# Fitting a nanobody to a Bartonella DUF1476 protein

A phenylalanine on one of the target's helices lies against both the first and second binding loops of a nanobody. A second phenylalanine sits nearby, with charged side chains around the pair. The target is a DUF1476 domain-containing protein from Bartonella, possibly just one domain of it.

Target sequence: MDGMKERADAFEQKYMIDEELRFKANALSNRMIGLWAADRLGKTGEAANEYAKEVVNASFQRSNEEAVVQKIVHDFHASNVEIDESKLRNKMAQLLREAIERVKNS

Starting nanobody: EVQLQASGGGLVQPGGSLRLSCAASGIISSILFTSWYRQAPGKQREVVATISDLGDTNYQDSVEGRFTISRDMAKNTVYLQMNSLKPEDTAVYFCNAILDSPNLVGYWGQGTQVTVSS

Predicted structure:
Amino acid sequence: MDGMKERADAFEQKYMIDEELRFKANALSNRMIGLWAADRLGKTGEAANEYAKEVVNASFQRSNEEAVVQKIVHDFHASNVEIDESKLRNKMAQLLREAIERVKNS
Amino acid sequence: EVQLQASGGGLVQPGGSLRLSCAASGIISSILFTSWYRQAPGKQREVVATISDLGDTNYQDSVEGRFTISRDMAKNTVYLQMNSLKPEDTAVYFCNAILDSPNLVGYWGQGTQVTVSS
């Protein structure tokens, strides 16, 4: 299970009850942050999709949020792109909330 | 669209083993990852194991060490090897494939029953 229970939002409590919705929302949010990062790395088309896939795959680690953060930070540094880790984490939280809404309304 | 065919369920004694298969066909684009879910009577469907197209895996804590998910790329088939089965593993098992798409479009197979009982 991930760290979703640390978000004391009533919607997130209902979401945690339904593991299928939680899994899809987590996967979707990680794809969304991967595409966001790919754009900042100057990737387009298939390259952006491949990068987003790498980010989703990183989320399969035991500490999945940390694995995603460390991958993106590492890749930005390797490409000489500035990254603020705190802003990245905030963006990830925003995109998780968006992903939950998309999965709930699909 | 993608069709998924799940098979391999059955009745086994506690401690036994089964191997589930999920064969994919149809309009096959890049599958991002394939998951096995299970649903016991009166319970919500839960994810059991996932394998990505890069080979990374994730397992529910209750099955880690006993279940192994793997993929045969040539056959477009994902397997779930279930060892040391317990009565608590009794459920209908479903496979699910998520495509590499903007909204992670997903497809479900029909279920296969696994019953662990003496």

The structures and changes in binding described here are computed, not measured. Each trial edits the template, meaning the best design so far. Numbering runs sequentially along each chain and follows no antibody scheme. The binder's loops are CDR1, CDR2 and CDR3.

1. Is glutamine in place of the binder's Pro102 worth having? This CDR3 proline only grazes the target's Leu28 and Arg31. Not for binding, where little change is expected, so the template stays. Glutamine just brushes Leu28, and the binder's Gln44 leaves the target's Ile17. Neither proline nor glutamine seems to contribute much here.

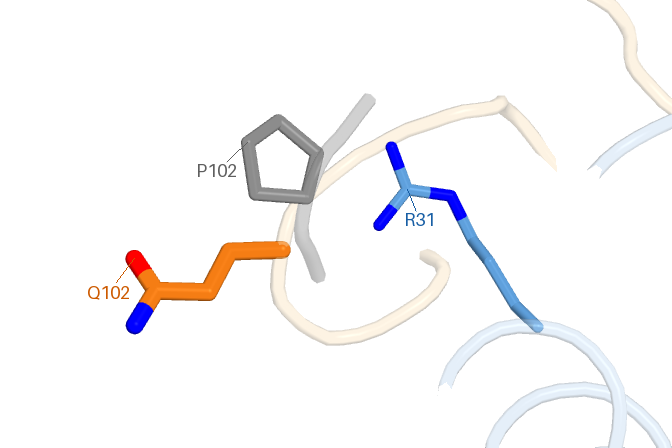
Glutamine in place of Pro102 near the target's Arg31, with the old side chain gray, the new one orange and target residues blue. The close-ups each come from a single predicted structure, whose polar contacts are dashed; the text goes by what most predictions agree on, which may be fewer bonds.

2. With tryptophan in place of Thr50 as the only difference, would binding stay the same? This CDR2 threonine rests against the target's Phe23 and Phe60. No, it is predicted to decrease. The variant has no reliable placement on the target, perhaps because the space beside those rings is too tight for tryptophan.

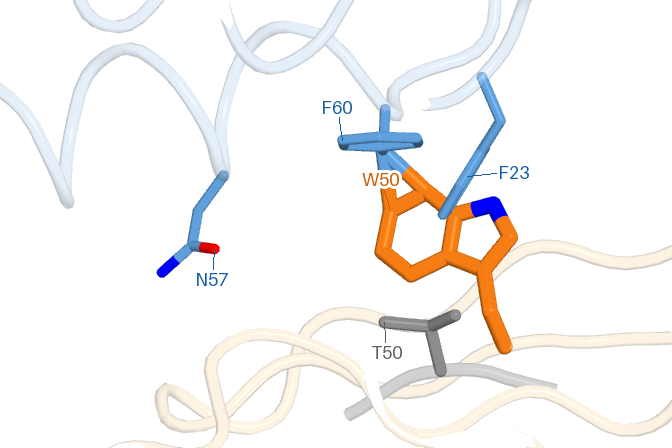
Tryptophan in place of Thr50, with the target's Phe23, Asn57 and Phe60.

3. What is the net effect of glycine in place of Ser35 and glutamate in place of Asn58? The CDR1 serine skims the target's Phe23, and the CDR2 asparagine hydrogen-bonds to the backbone of its Phe60. A large loss is predicted. The complex cannot be modelled with confidence, and either edit could be responsible.

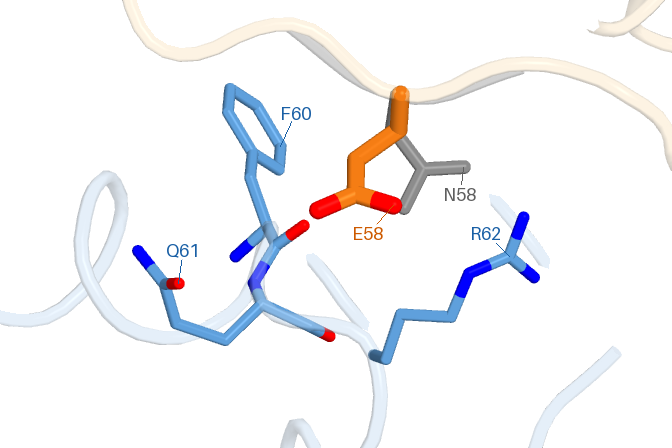
Glutamate in place of Asn58, laid onto the template's pose, with the target's Phe60, Gln61 and Arg62.

4. True or false: tryptophan in place of Asn58, the binder's link to the target's Phe60 backbone, changes binding very little. True, by prediction, and the template keeps asparagine. Tryptophan gives up the hydrogen bond but leans on Phe60, apparently an even exchange.

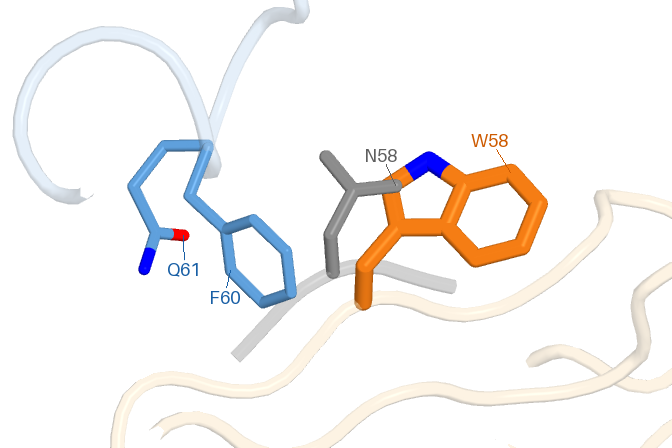
Tryptophan in place of Asn58, with the target's Phe60 and Gln61.

5. Would tyrosine in place of Asn103 pay off? This CDR3 asparagine hydrogen-bonds to the target's Arg102. Probably not, as binding is predicted to fall. The variant's position on the target is uncertain, so poor accommodation of the larger ring is only a guess.

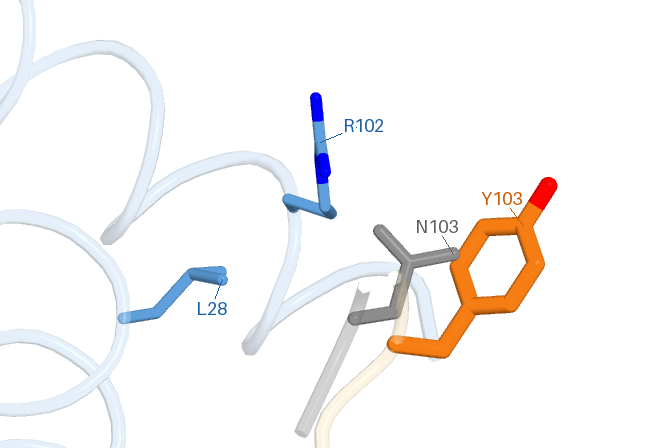
Tyrosine in place of Asn103, with the target's Leu28 and Arg102.

6. Would binding hold steady with valine in place of Ser52? This CDR2 serine hydrogen-bonds to the target's Asn57 and touches its Phe60. No, it is predicted to increase, and valine joins the template. It nestles against both residues, suggesting that a small nonpolar group suits this spot better than a hydroxyl. The binder's Leu54 also reaches the target's Glu54, and its Asp56 gains a hydrogen bond to Asn57, though its Gln44 leaves Ile17.

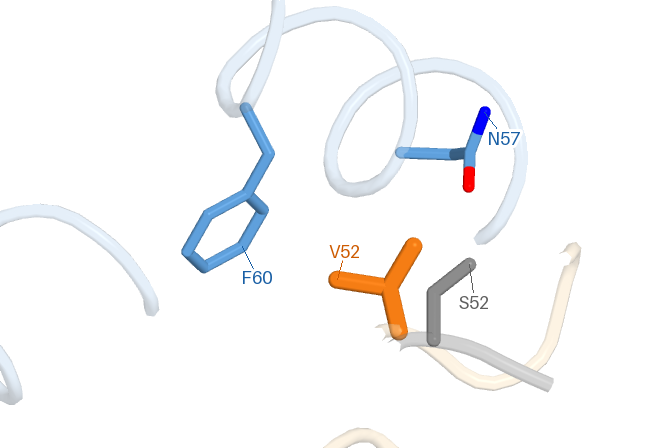
Valine in place of Ser52, with the target's Asn57 and Phe60.

7. What comes of leucine in place of Phe33 together with serine in place of Gly106? The CDR1 phenylalanine contacts the target's Phe23, Ala27 and Phe60, while the CDR3 glycine hardly meets its Lys24. A net gain is predicted, and both edits are carried forward. Leucine keeps the aromatic partners but loses Ala27, and serine still only brushes Lys24. The smaller leucine may fit more comfortably, but neither edit can be credited alone.

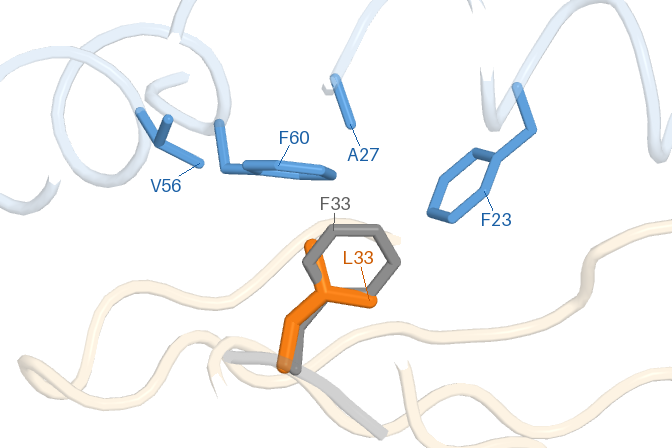
Leucine in place of Phe33, with the target's Phe23, Ala27, Val56 and Phe60.

8. True or false: glycine in place of Ile98 plus asparagine in place of Asp100 makes little difference. In CDR3, the isoleucine lies on the target's Phe23, while the aspartate forms a salt bridge with its Arg31 and touches its Lys53. False, since predicted binding deteriorates. Glycine makes no lasting contact, and asparagine keeps only a hydrogen bond to Arg31. The binder's Leu33 leaves Phe23, and its Val47 and Asn58 lose hydrogen bonds. Lost packing and lost charge could both matter.

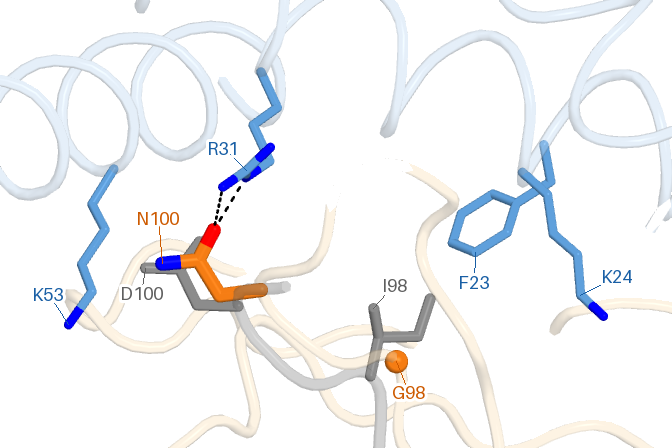
Glycine in place of Ile98 and asparagine in place of Asp100, with the target's Phe23, Lys24, Arg31 and Lys53.

9. Are valine in place of Leu54 and alanine in place of Ser106 worthwhile? The CDR2 leucine spans the target's Lys53, Glu54 and Asn57, and the serine grazes its Lys24. Probably not, with a steep fall in binding predicted. Valine reaches only Asn57 and alanine still grazes Lys24, while the binder's Leu32 picks up Lys53. Valine's shorter reach is the likelier cause, though it is not tested alone.

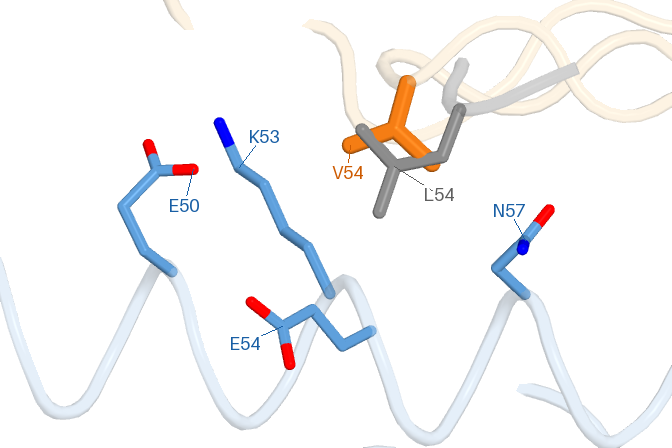
Valine in place of Leu54, with the target's Lys53, Glu54 and Asn57.

10. If glutamine in place of Asp100 were the only edit, would binding be unchanged? The aspartate pairs with the target's Arg31 and lies against its Lys53. No, it is predicted to drop sharply. Glutamine touches both and hydrogen-bonds to Arg31, but cannot form a salt bridge. As with asparagine earlier, a neutral amide seems a poor substitute for a negative charge beside these positive residues.

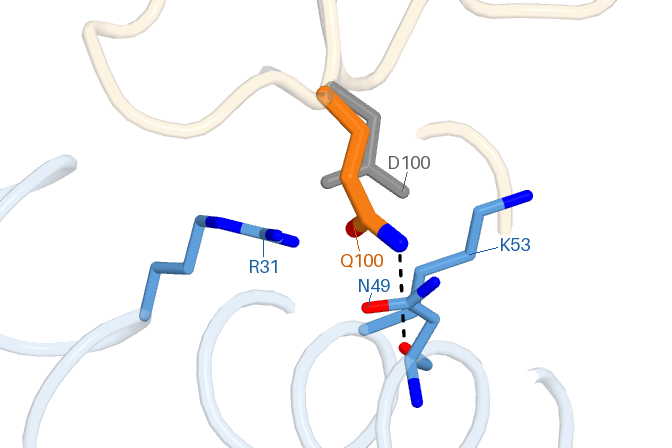
Glutamine in place of Asp100, with the target's Arg31 and Lys53.

11. What is the net effect of tryptophan in place of Asn103, which now only skims the target's Lys24 and Arg102? A loss of binding is predicted. Tryptophan finds no consistent partner on the target, so its bulk appears to buy nothing.

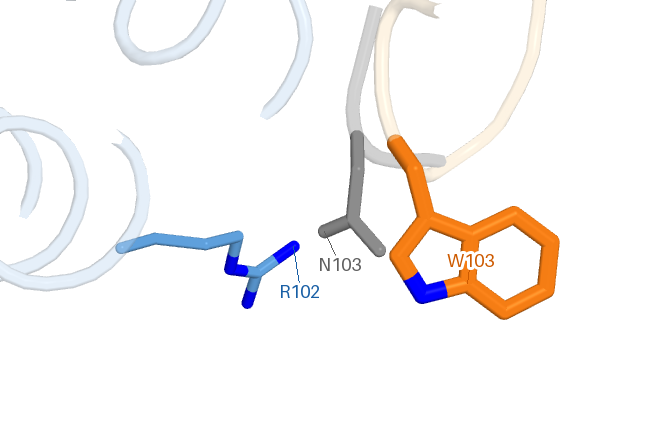
Tryptophan in place of Asn103, with the target's Arg102.

12. True or false: serine in place of Val52 with asparagine in place of Pro102 leaves binding much as it is. The valine sits against the target's Asn57 and Phe60, and the proline lightly touches its Leu28, Arg31 and Arg102. False, as predicted binding weakens. Serine regains its hydrogen bond to Asn57, and asparagine makes a backbone hydrogen bond with Arg102. However, the binder's Leu54 slips off Lys53 and its Asn58 stops packing against Phe60. This fits trial 6's preference for valine, though the second edit may contribute.

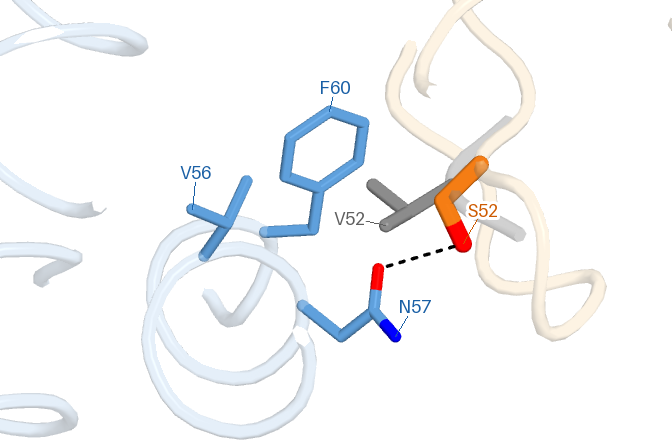
Serine in place of Val52, with the target's Val56, Asn57 and Phe60.

13. Is it worth putting arginine in place of Asn103, at the fringe of the target's Lys24 and Arg102? Probably not, since binding is expected to fall. Arginine merely brushes Lys24. Charge repulsion is possible, but neutral tyrosine and tryptophan also lose ground, so size is the more consistent explanation.

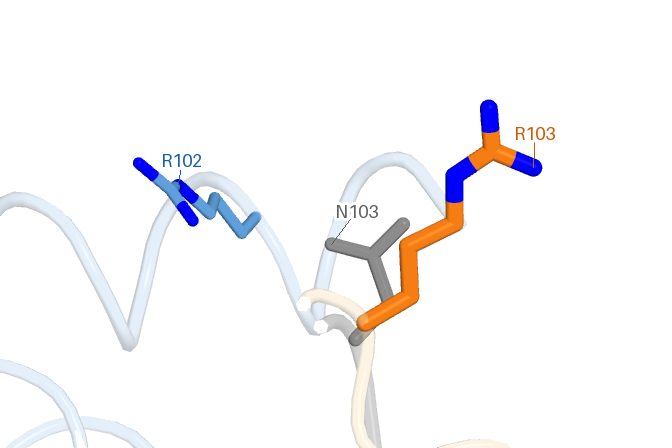
Arginine in place of Asn103, with the target's Arg102.

14. Would binding stay the same with glutamate in place of Ile98, which rests on the target's Phe23? No, a large decrease is predicted. Glutamate forms a salt bridge with the target's Lys24, but the binder sits in a different pose. The new charge pair apparently cannot make up for nonpolar contact with Phe23, which glycine also gave up.

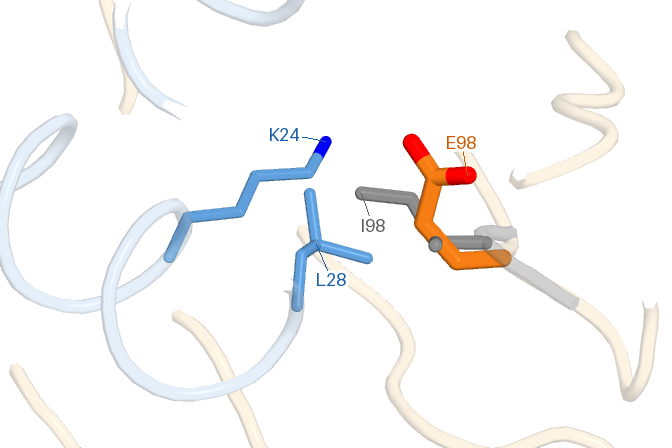
Glutamate in place of Ile98, with the template laid onto the new pose, near the target's Lys24 and Leu28.

15. What is the net result of glutamine in place of Asp53 and threonine in place of Gly55? In CDR2, the aspartate forms a salt bridge with the target's Lys53, and the glycine grazes its Asn57. A heavy loss is predicted. Glutamine only skims the target's Glu50 and Lys53, threonine has no stable contact, and the binder's Leu54 loses its hold. The missing charge, a loop strained without glycine, or both could explain it.

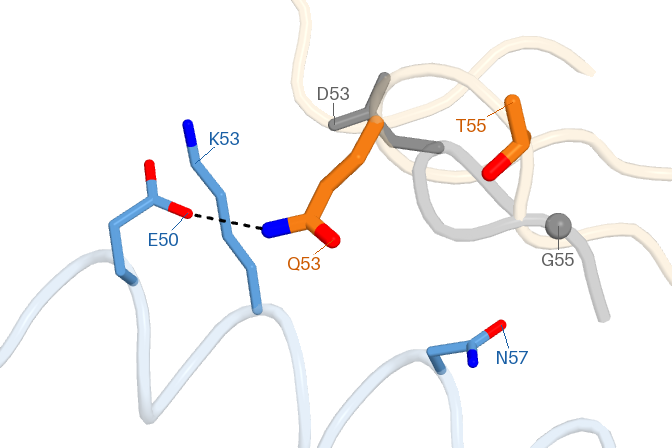
Glutamine in place of Asp53 and threonine in place of Gly55, with the target's Glu50, Lys53 and Asn57.

16. True or false: tryptophan in place of Leu104 hardly alters binding. This CDR3 leucine fits against the target's Ala27 and Leu28. False, for predicted binding deteriorates badly. Tryptophan keeps both and adds the target's Lys24 and Val103, while the binder's Val47 stops packing against Glu19. The big ring may wedge the rest of the interface out of position.

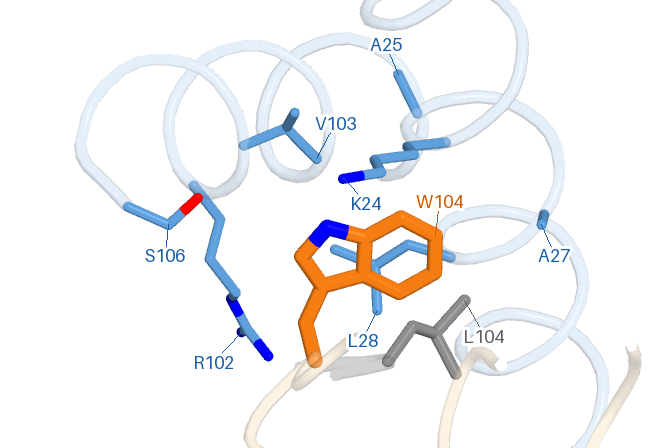
Tryptophan in place of Leu104, with the target's Lys24, Ala27, Leu28 and Val103.

17. Would methionine in place of Leu33 and glutamate in place of Val52 help? The leucine contacts the target's Phe23 and Phe60, and the valine its Asn57 and Phe60. Probably not, as binding is predicted to fall a long way. No dependable pose emerges. A charge against Phe60 is a plausible culprit, but methionine cannot be cleared.

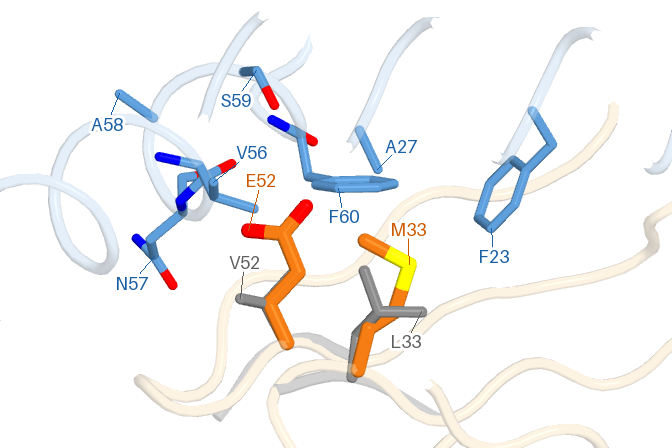
Methionine in place of Leu33 and glutamate in place of Val52, laid onto the template's pose, with the target's Phe23, Asn57 and Phe60.

18. With alanine in place of Asp56, would binding remain the same? This CDR2 aspartate lies against the target's Asn57, making both side-chain and backbone hydrogen bonds. No, it is predicted to increase, and alanine enters the template. It keeps the backbone bond and the packing, and now touches the target's Phe60. Nonpolar contact beside that ring seems to outweigh the lost hydrogen bond.

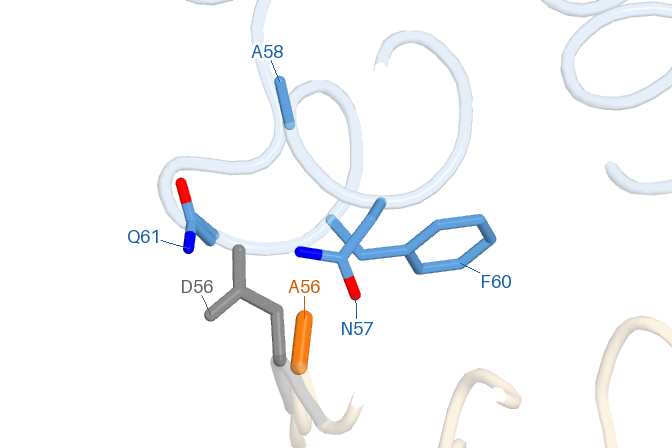
Alanine in place of Asp56, with the target's Asn57, Phe60 and Gln61.

The best design overall carries Leu33, Val52, Ala56 and Ser106. It is predicted to bind far better than the starting nanobody, and its interface is modelled with confidence.

Final nanobody: EVQLQASGGGLVQPGGSLRLSCAASGIISSILLTSWYRQAPGKQREVVATIVDLGATNYQDSVEGRFTISRDMAKNTVYLQMNSLKPEDTAVYFCNAILDSPNLVSYWGQGTQVTVSS

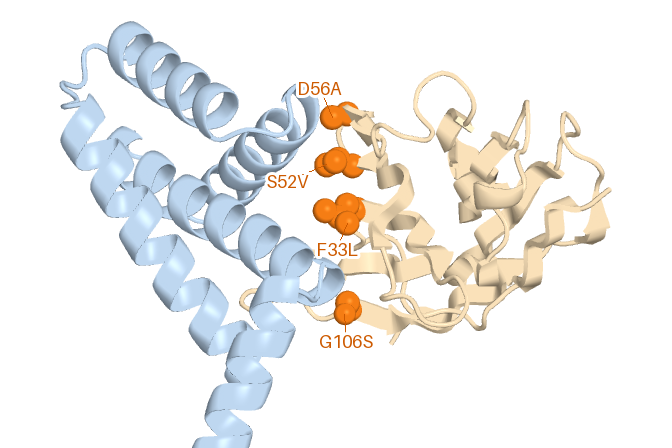
The final complex, with the target pale blue, the binder pale orange and side chains that differ from the start as orange spheres.

The predictions favor covering the target's Phe23 and Phe60 with compact, uncharged side chains, here the binder's Leu33, Thr50, Val52, Ala56 and Ile98. At binder positions 52 and 56, nonpolar packing is preferred even at the price of a hydrogen bond. Leucine appears to have the right reach at position 54, along the target's Lys53, Glu54 and Asn57, and at position 104, against its Ala27 and Leu28.

They also favor a negative charge at the binder's Asp100, facing the target's Arg31 and Lys53. Keeping the binder's Asp53 and Gly55 looks prudent, though they were only changed together. Position 58 tolerates tryptophan and position 102 glutamine, without predicted benefit. The edits to avoid are bulky side chains at binder positions 50, 103 and 104, neutral amides at 100, and glutamate at 98.